A minibinder against a DUF2487 domain-containing protein

A tryptophan on a short strand was the landmark of this site on a DUF2487 domain-containing protein from Bacilli. The strand led into a largely nonpolar loop, followed by a helix bearing charged side chains. All structures and binding outcomes described here came from computed predictions, and none was measured.

Target sequence: MNFIVKDVEQFQAQKQFIDTAIVPLVHLDFSDQGMKQSSSASEYLMTLTNFIEQQFKGRLLLFPPFSYTMGSKSDTMPATLEKELKEAGFKAVVFITCDHSWTEYKEYLNIIWLPAIPLESMDQAVKQRILEDQLKQVIPTFTKIWI

Starting binder sequence: PPNLTKPEFIRERLKVVDKLAAQIAAVAASGGSDAELDEALALFRKAHKFLVEDPGATEEGELHIAYVNEKYQ

Predicted complex (target, then binder):
């Protein structure tokens, strides 16, 4: 499920089955030095989270990325999002990010930190193979959350 | 007081992870063998696992850093 009207209507009708929210956290760096690297990390994260949603179709709702810069970052916003999403009926809220700084909050939030892999230089067959490999790293976290 | 060696060790592991991500892309771009890609991915997964599960200084972790740095100059 994605955050689009058709899928939201299905979530509202089937909250007992569609019970997990996925929220990507995307760091944007607009400096001359950082823009390519942050765009590559963003592309990897968006590609991977879409792939994860497809593997667990019928249980996950993938939200639009929560994007921030160094100057706009709110260390408390993920906790606020989790609270509001749980009030809306999600049993679990999982944040996925390439930004290692979020690992500081793993005791209080479900944070999956994954180092970015630059997929933009790869053909589709290699991308698919890497996405399957990375999915295997993520599955145990979802299994633990759902138990 | 904080363990002053732990943040430095985390930074070194993050550098190794970044190096391995670049190596995966280099293997893919150069048409490297499936075995070369599998090896880079396996080393990448191990570096990631150290940062998630036990980012402290361990003999296994230090050997992994040394191996990656020697293998991929």
């Amino acid at each position: 499920m994605n955050f689009i009207v058709k899928d939201v209507e299905q979530f509202q009708a089937q909250k007992q089955f569609i019970d997990t929210a996925i929220v990507p956290l995307v760091h944007l760096d607009f400096s001359d030095q950082g823009m390519k690297q942050s765009s590559s990390a963003s592309e990897y994260l968006m590609t991977l989270t879409n792939f994860i949603e497809q593997q667990f179709k019928g249980r996950l709702l993938l939200f639009p990325p929560f994007s921030y810069t160094m100057g706009s970052k709110s260390d408390t916003m993920p906790a606020t999002l989790e609270k509001e999403l749980k009030e809306a009926g999600f049993k679990a809220v999982v944040f996925i990010t390439c930004d290692h700084s979020w690992t500081e909050y793993k005791e209080y939030l479900n944070i999956i930190w994954l180092p970015a892999i630059p997929l933009e230089s790869m053909d589709q067959a290699v991308k698919q193979r890497i996405l399957e490999d990375q999915l295997k790293q993520v599955i145990p976290t979802f299994t633990k959350i759902w138990i | 007081p904080p363990n002053l060696t732990k943040p430095e060790f985390i930074r070194e592991r993050l550098k190794v992870v970044d190096k391995l991500a670049a190596q995966i892309a280099a293997v893919a771009a150069s048409g490297g063998s499936d075995a070369e890609l599998d090896e880079a991915l396996a080393l990448f997964r191990k570096a990631h696992k150290f940062l998630v599960e036990d980012p402290g200084a361990t003999e296994e972790g230090e050997l992994h850093i040394a191996y990656v740095n020697e293998k991929y100059q």

In the starting design, which served as the first lead, binder L14, H48 and L51 surrounded that tryptophan, W113. Binder V17, I24, A25, A28 and F44 covered the target loop from P115 to M122. On the target helix, R129 formed salt bridges with binder D34 and D38, and D133 with binder R45.

The D34A/H48F mutant, altered in the binder's second helix, had reduced predicted binding. A34 gave up the salt bridge to target R129. F48 lay against target W113, L114, P115 and Q137, but could not replace the histidine's hydrogen bond to the W113 backbone. Either polar loss may have mattered.

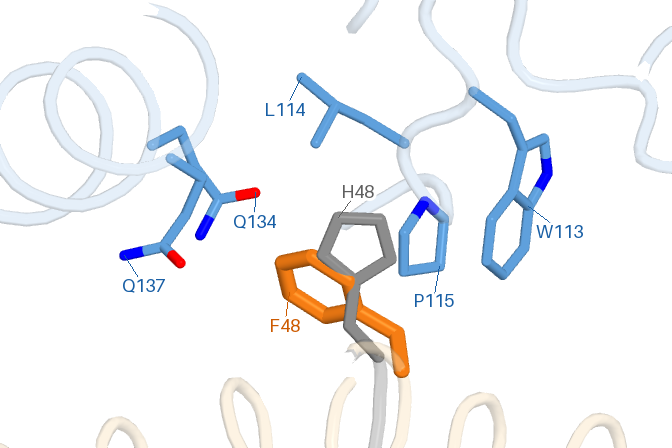
H48F beside target W113, L114, P115, Q134 and Q137, with the old side chain gray, the new one orange and target residues blue. The close-ups each come from a single predicted structure, whose polar contacts are dashed; only those that persist from model to model count as bonds in the text.

With L14F/L51T, predicted binding was greatly reduced. F14, in the first helix, still met target H100 and W113, while T51, in the second, still met W113. Binder H48 even gained a hydrogen bond to target Q137. The contacts did not explain the loss, though the leucines may have fitted better.

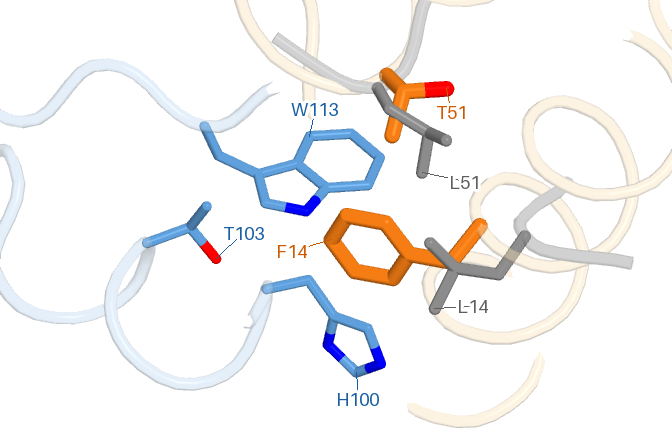
L14F and L51T with target H100, T103 and W113.

L14F/A28I/L41F sharply reduced predicted binding, and the binder could not be placed reliably. The original residues had touched target H100 and W113, M122, and I130 and D133, respectively. Every substitution added bulk, so crowding was plausible but could not be traced to one position.

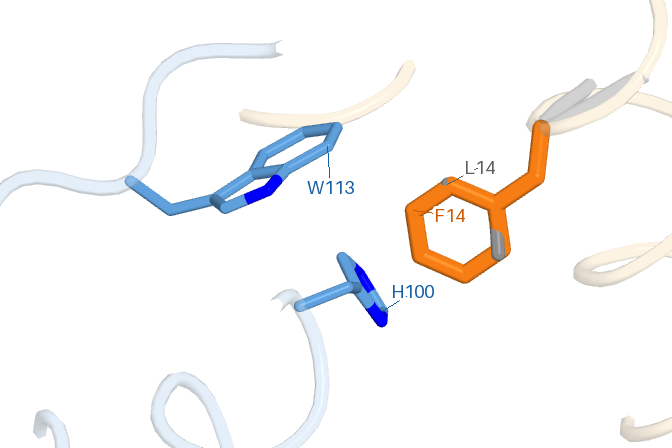
L14F overlaid on the lead's pose, near target H100 and W113.

For V17I/A21E/D34Y, predicted binding was much reduced, with no dependable model of the complex. In the first helix, V17 had rested on target P115, and A21 had grazed A116, I117 and P118. Glutamate may have been unwelcome beside that nonpolar loop, while tyrosine removed a charge that had paired with target R129.

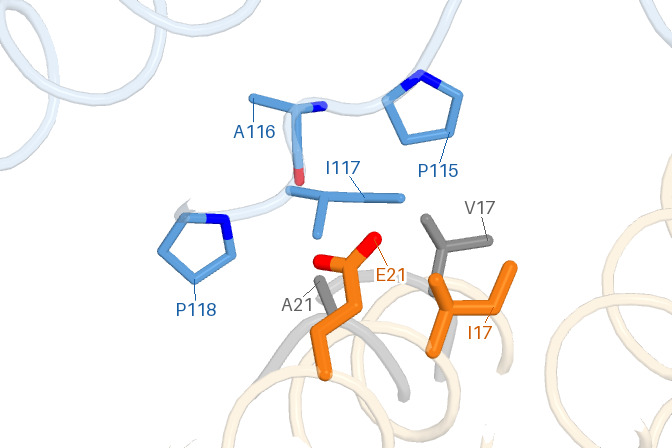
A21E and V17I overlaid on the lead's pose, along target P115 to P118.

The I24V/L41F/F44R mutant showed a large reduction in predicted binding, and its placement was uncertain. Binder I24 and F44 had both covered target I117, with F44 also on P115, while L41 had met I130 and D133. Burying an arginine there would probably have been costly, although its effect was not isolated.

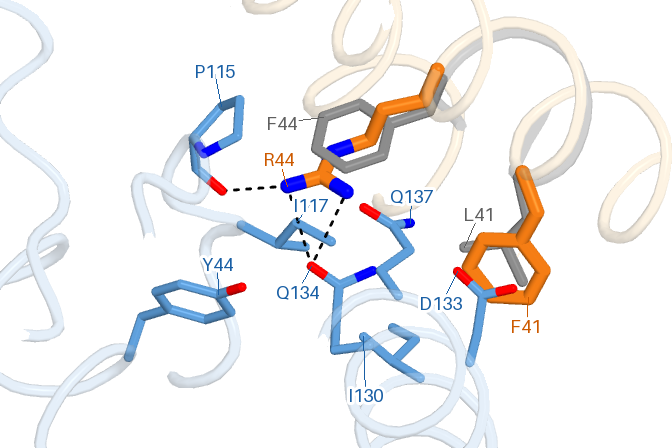
F44R and L41F with target residues including P115, I117, I130 and D133.

D34P/R45M greatly reduced predicted binding. P34 made no lasting contact, and M45 only brushed target D133, Q134 and Q137. The second helix thus lost a salt bridge to each of target R129 and D133, suggesting that charge pairing helped to hold it in place.

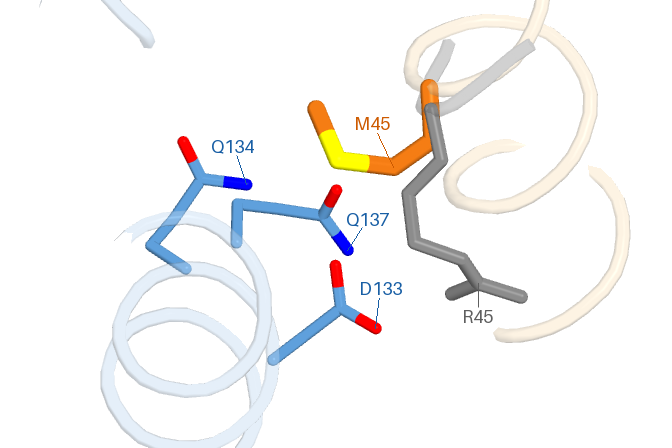
R45M with target D133, Q134 and Q137.

In A21G/A28I, predicted binding was reduced. I28 extended the alanine's contact with target M122 to V126 and I130, and G21 stayed at the fringe of the loop. Broader contact was not enough, perhaps because glycine destabilized the first helix or isoleucine fitted awkwardly.

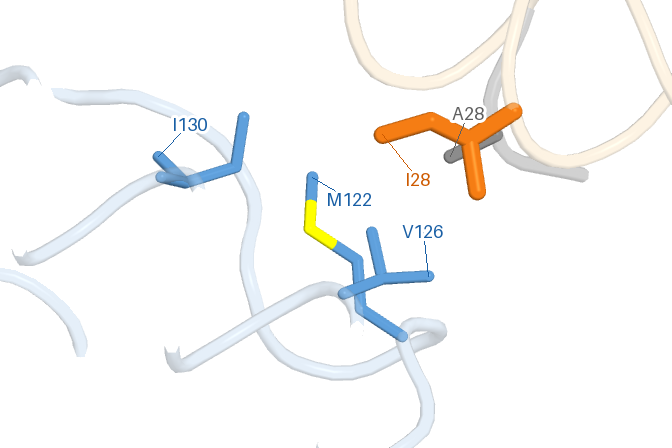
A28I with target M122, V126 and I130.

With V17A/H48R/L63R, predicted binding was improved. A17 still touched target P115. R48 kept the hydrogen bond to the target W113 backbone and the contacts with W113 and P115, and added L114, while binder L51 gained contact with target H100. Position 63, in the third helix, had no consistent target partner before or after. Arginine at 48 may have helped by joining a long packing surface to a hydrogen-bond donor, but the credit could not be divided. This mutant became the current lead, carrying all three substitutions forward.

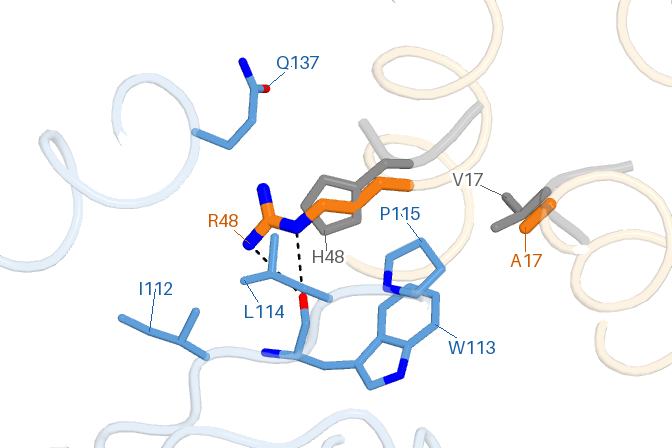
H48R and V17A with target I112 to P115 and Q137.

Adding A25E/L41A greatly reduced predicted binding and left no trustworthy pose. A25 had lain lightly against target P118 and M122, where a larger, charged residue may have fitted poorly. Shortening L41 removed most of a side chain that had leaned on target D133.

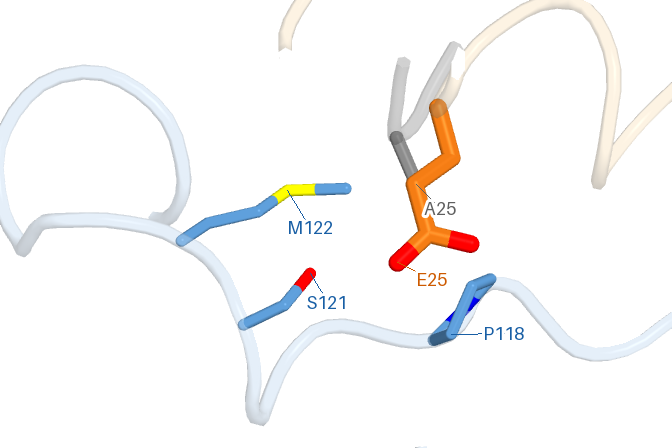
A25E overlaid on the lead's pose, near target P118, S121 and M122.

For D18A/R45Q/R48F, predicted binding was strongly reduced, and the bound arrangement was unclear. D18, in the first helix, had only skimmed target Q37. The likelier causes were the loss of the R45 charge opposite target D133 and of the R48 donor to the W113 backbone.

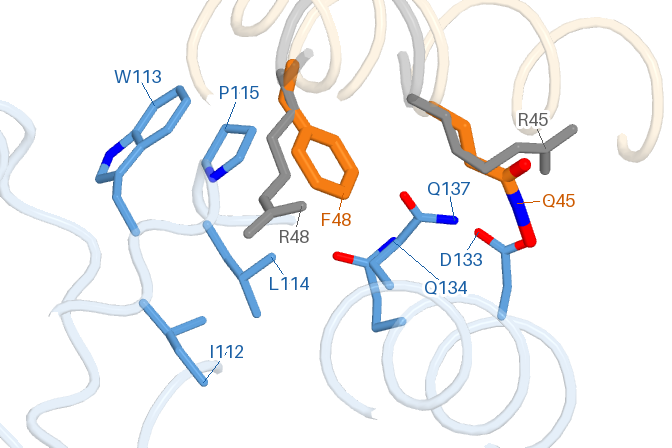
R48F and R45Q with target residues including W113, P115, D133 and Q137.

The L14T/A17G mutant had far lower predicted binding and no reliable placement. L14 had bridged target H100 and W113, and A17 had supplied a methyl group against P115. Both substitutions removed nonpolar surface and introduced poorer helix formers, either of which could have weakened the fit.

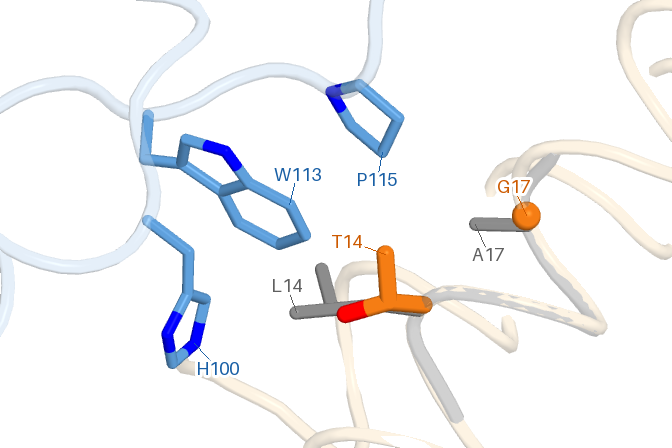
L14T and A17G with target H100, W113 and P115.

I10L/A21N/R45K greatly reduced predicted binding, leaving the new contacts uncertain. In the first helix, I10 had just reached target H100 and A21 had bordered the loop, where asparagine may have been too large or polar. Lysine preserved the charge that had faced target D133, though not the reach of arginine.

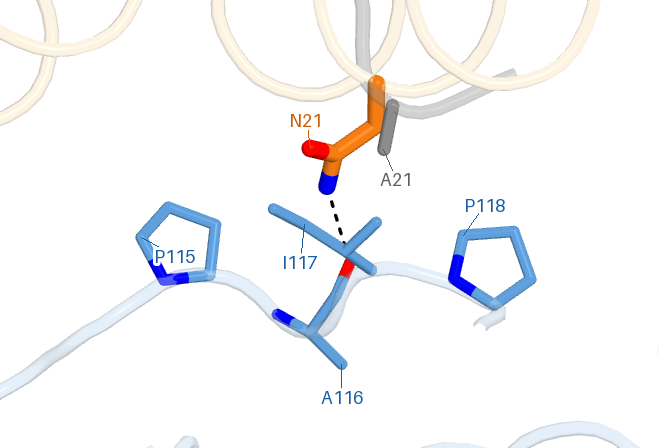
A21N with target P115, A116, I117 and P118.

With L41E/V52I, predicted binding was sharply reduced, and no convincing complex emerged. Glutamate replaced a leucine lying against target D133, so repulsion was a reasonable inference. V52, in the second helix, had touched target W113 and made a backbone hydrogen bond to K106, and the effect of enlarging it could not be separated.

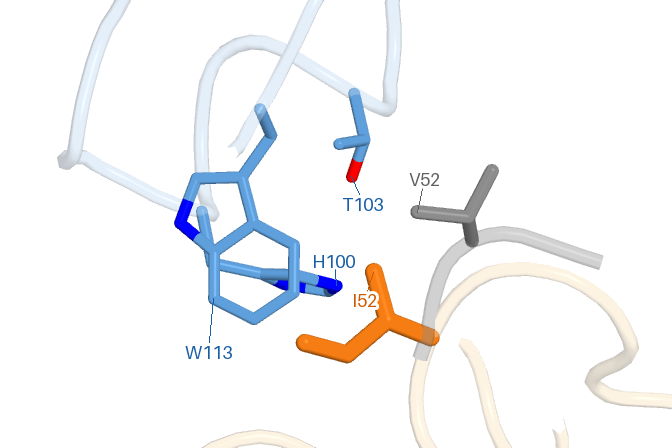
V52I overlaid on the lead's pose, near target H100, T103 and W113.

D18V/L37F/L51A brought a large reduction in predicted binding. V18 lost the faint contact with target Q37, while F37, in the second helix, reached target I130 as well as R129. A51 kept its contact with target W113 and its backbone hydrogen bond to H100, but no longer packed against that histidine. The binder shifted, losing the packing of I24, A28 and D34 against target I130, M122 and R129, respectively. The larger ring may have wedged that end away.

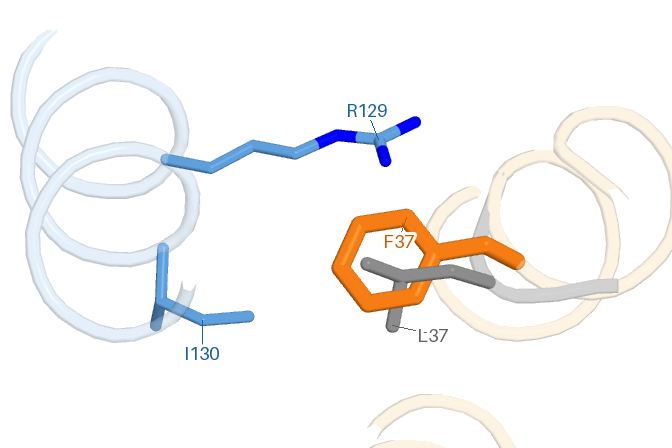
L37F with target R129 and I130.

In D18T/A21I/R48I, predicted binding was greatly reduced. T18 had no stable partner, and I21 pressed on target P118. I48 touched target W113, P115 and Q137 but lacked the backbone hydrogen bond, as any nonpolar side chain there must. Binder A17, L51 and V52 lost their packing on target P115, H100 and W113, respectively. Binder R45 settled against target D133 but also approached the like charge of K136. The missing donor or the bulk at 21 may have loosened the fit around the strand.

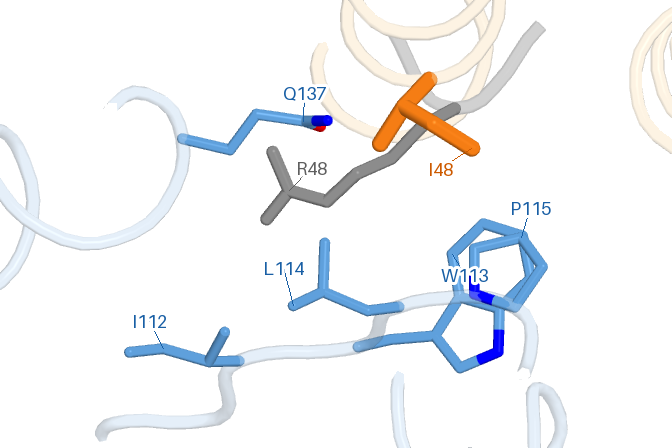
R48I with target I112 to P115 and Q137.

The R13G/F44L mutant had improved predicted binding. Position 13, in the first helix, made no persistent target contact in either form. L44 retained the phenylalanine's contacts with target P115 and I117, and binder A21 now packed against I117, although L51 lost its packing on target H100. The smaller leucine may have let the loop sit closer, but a contribution from G13 could not be excluded. Both substitutions were kept.

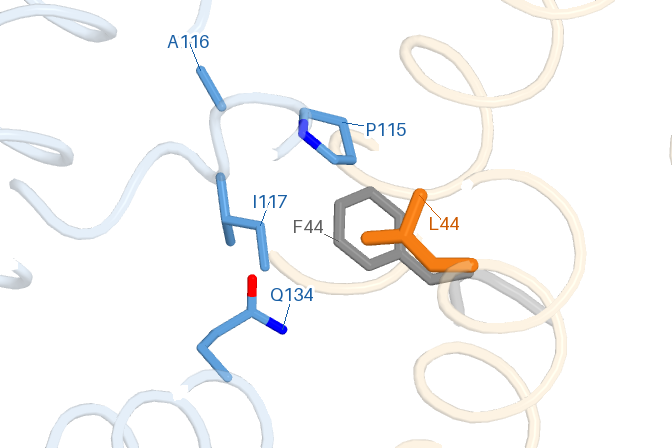
F44L with target P115, A116, I117 and Q134.

The best design overall was therefore R13G/V17A/F44L/H48R/L63R. Its predicted binding was greatly improved over the start, and its interface was modelled with confidence.

Final binder sequence: PPNLTKPEFIREGLKVADKLAAQIAAVAASGGSDAELDEALALLRKARKFLVEDPGATEEGERHIAYVNEKYQ

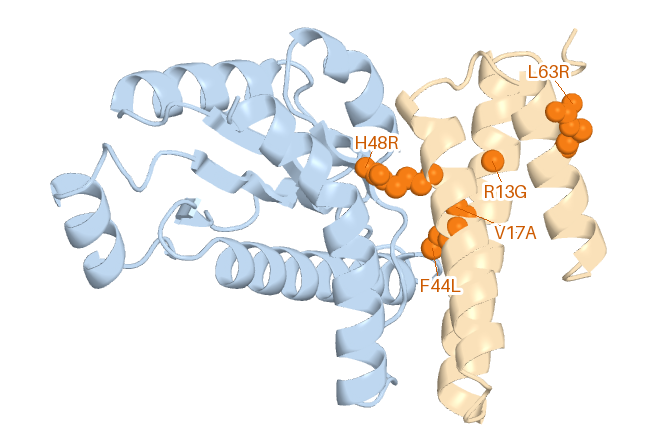
The final complex, with the target pale blue, the binder pale orange and side chains that differ from the start shown as orange spheres.

At the target strand, the predictions favored a binder residue at 48 that could both pack and donate a hydrogen bond to the W113 backbone, as arginine did, with binder L14, L51 and V52 around the tryptophan. Along the target loop they favored alanines at binder positions 17, 21, 25 and 28, with the aliphatic I24 and L44 against target I117. At the target helix they favored complementary charges, binder D34 and D38 opposite R129 and binder R45 opposite D133, supported by leucines at 37 and 41.

The changes to avoid, judged only from combined substitutions, were a purely nonpolar residue at 48, replacement of the leucines at 14, 37, 41 or 51, added charge or bulk facing the loop, and removal of the salt bridges.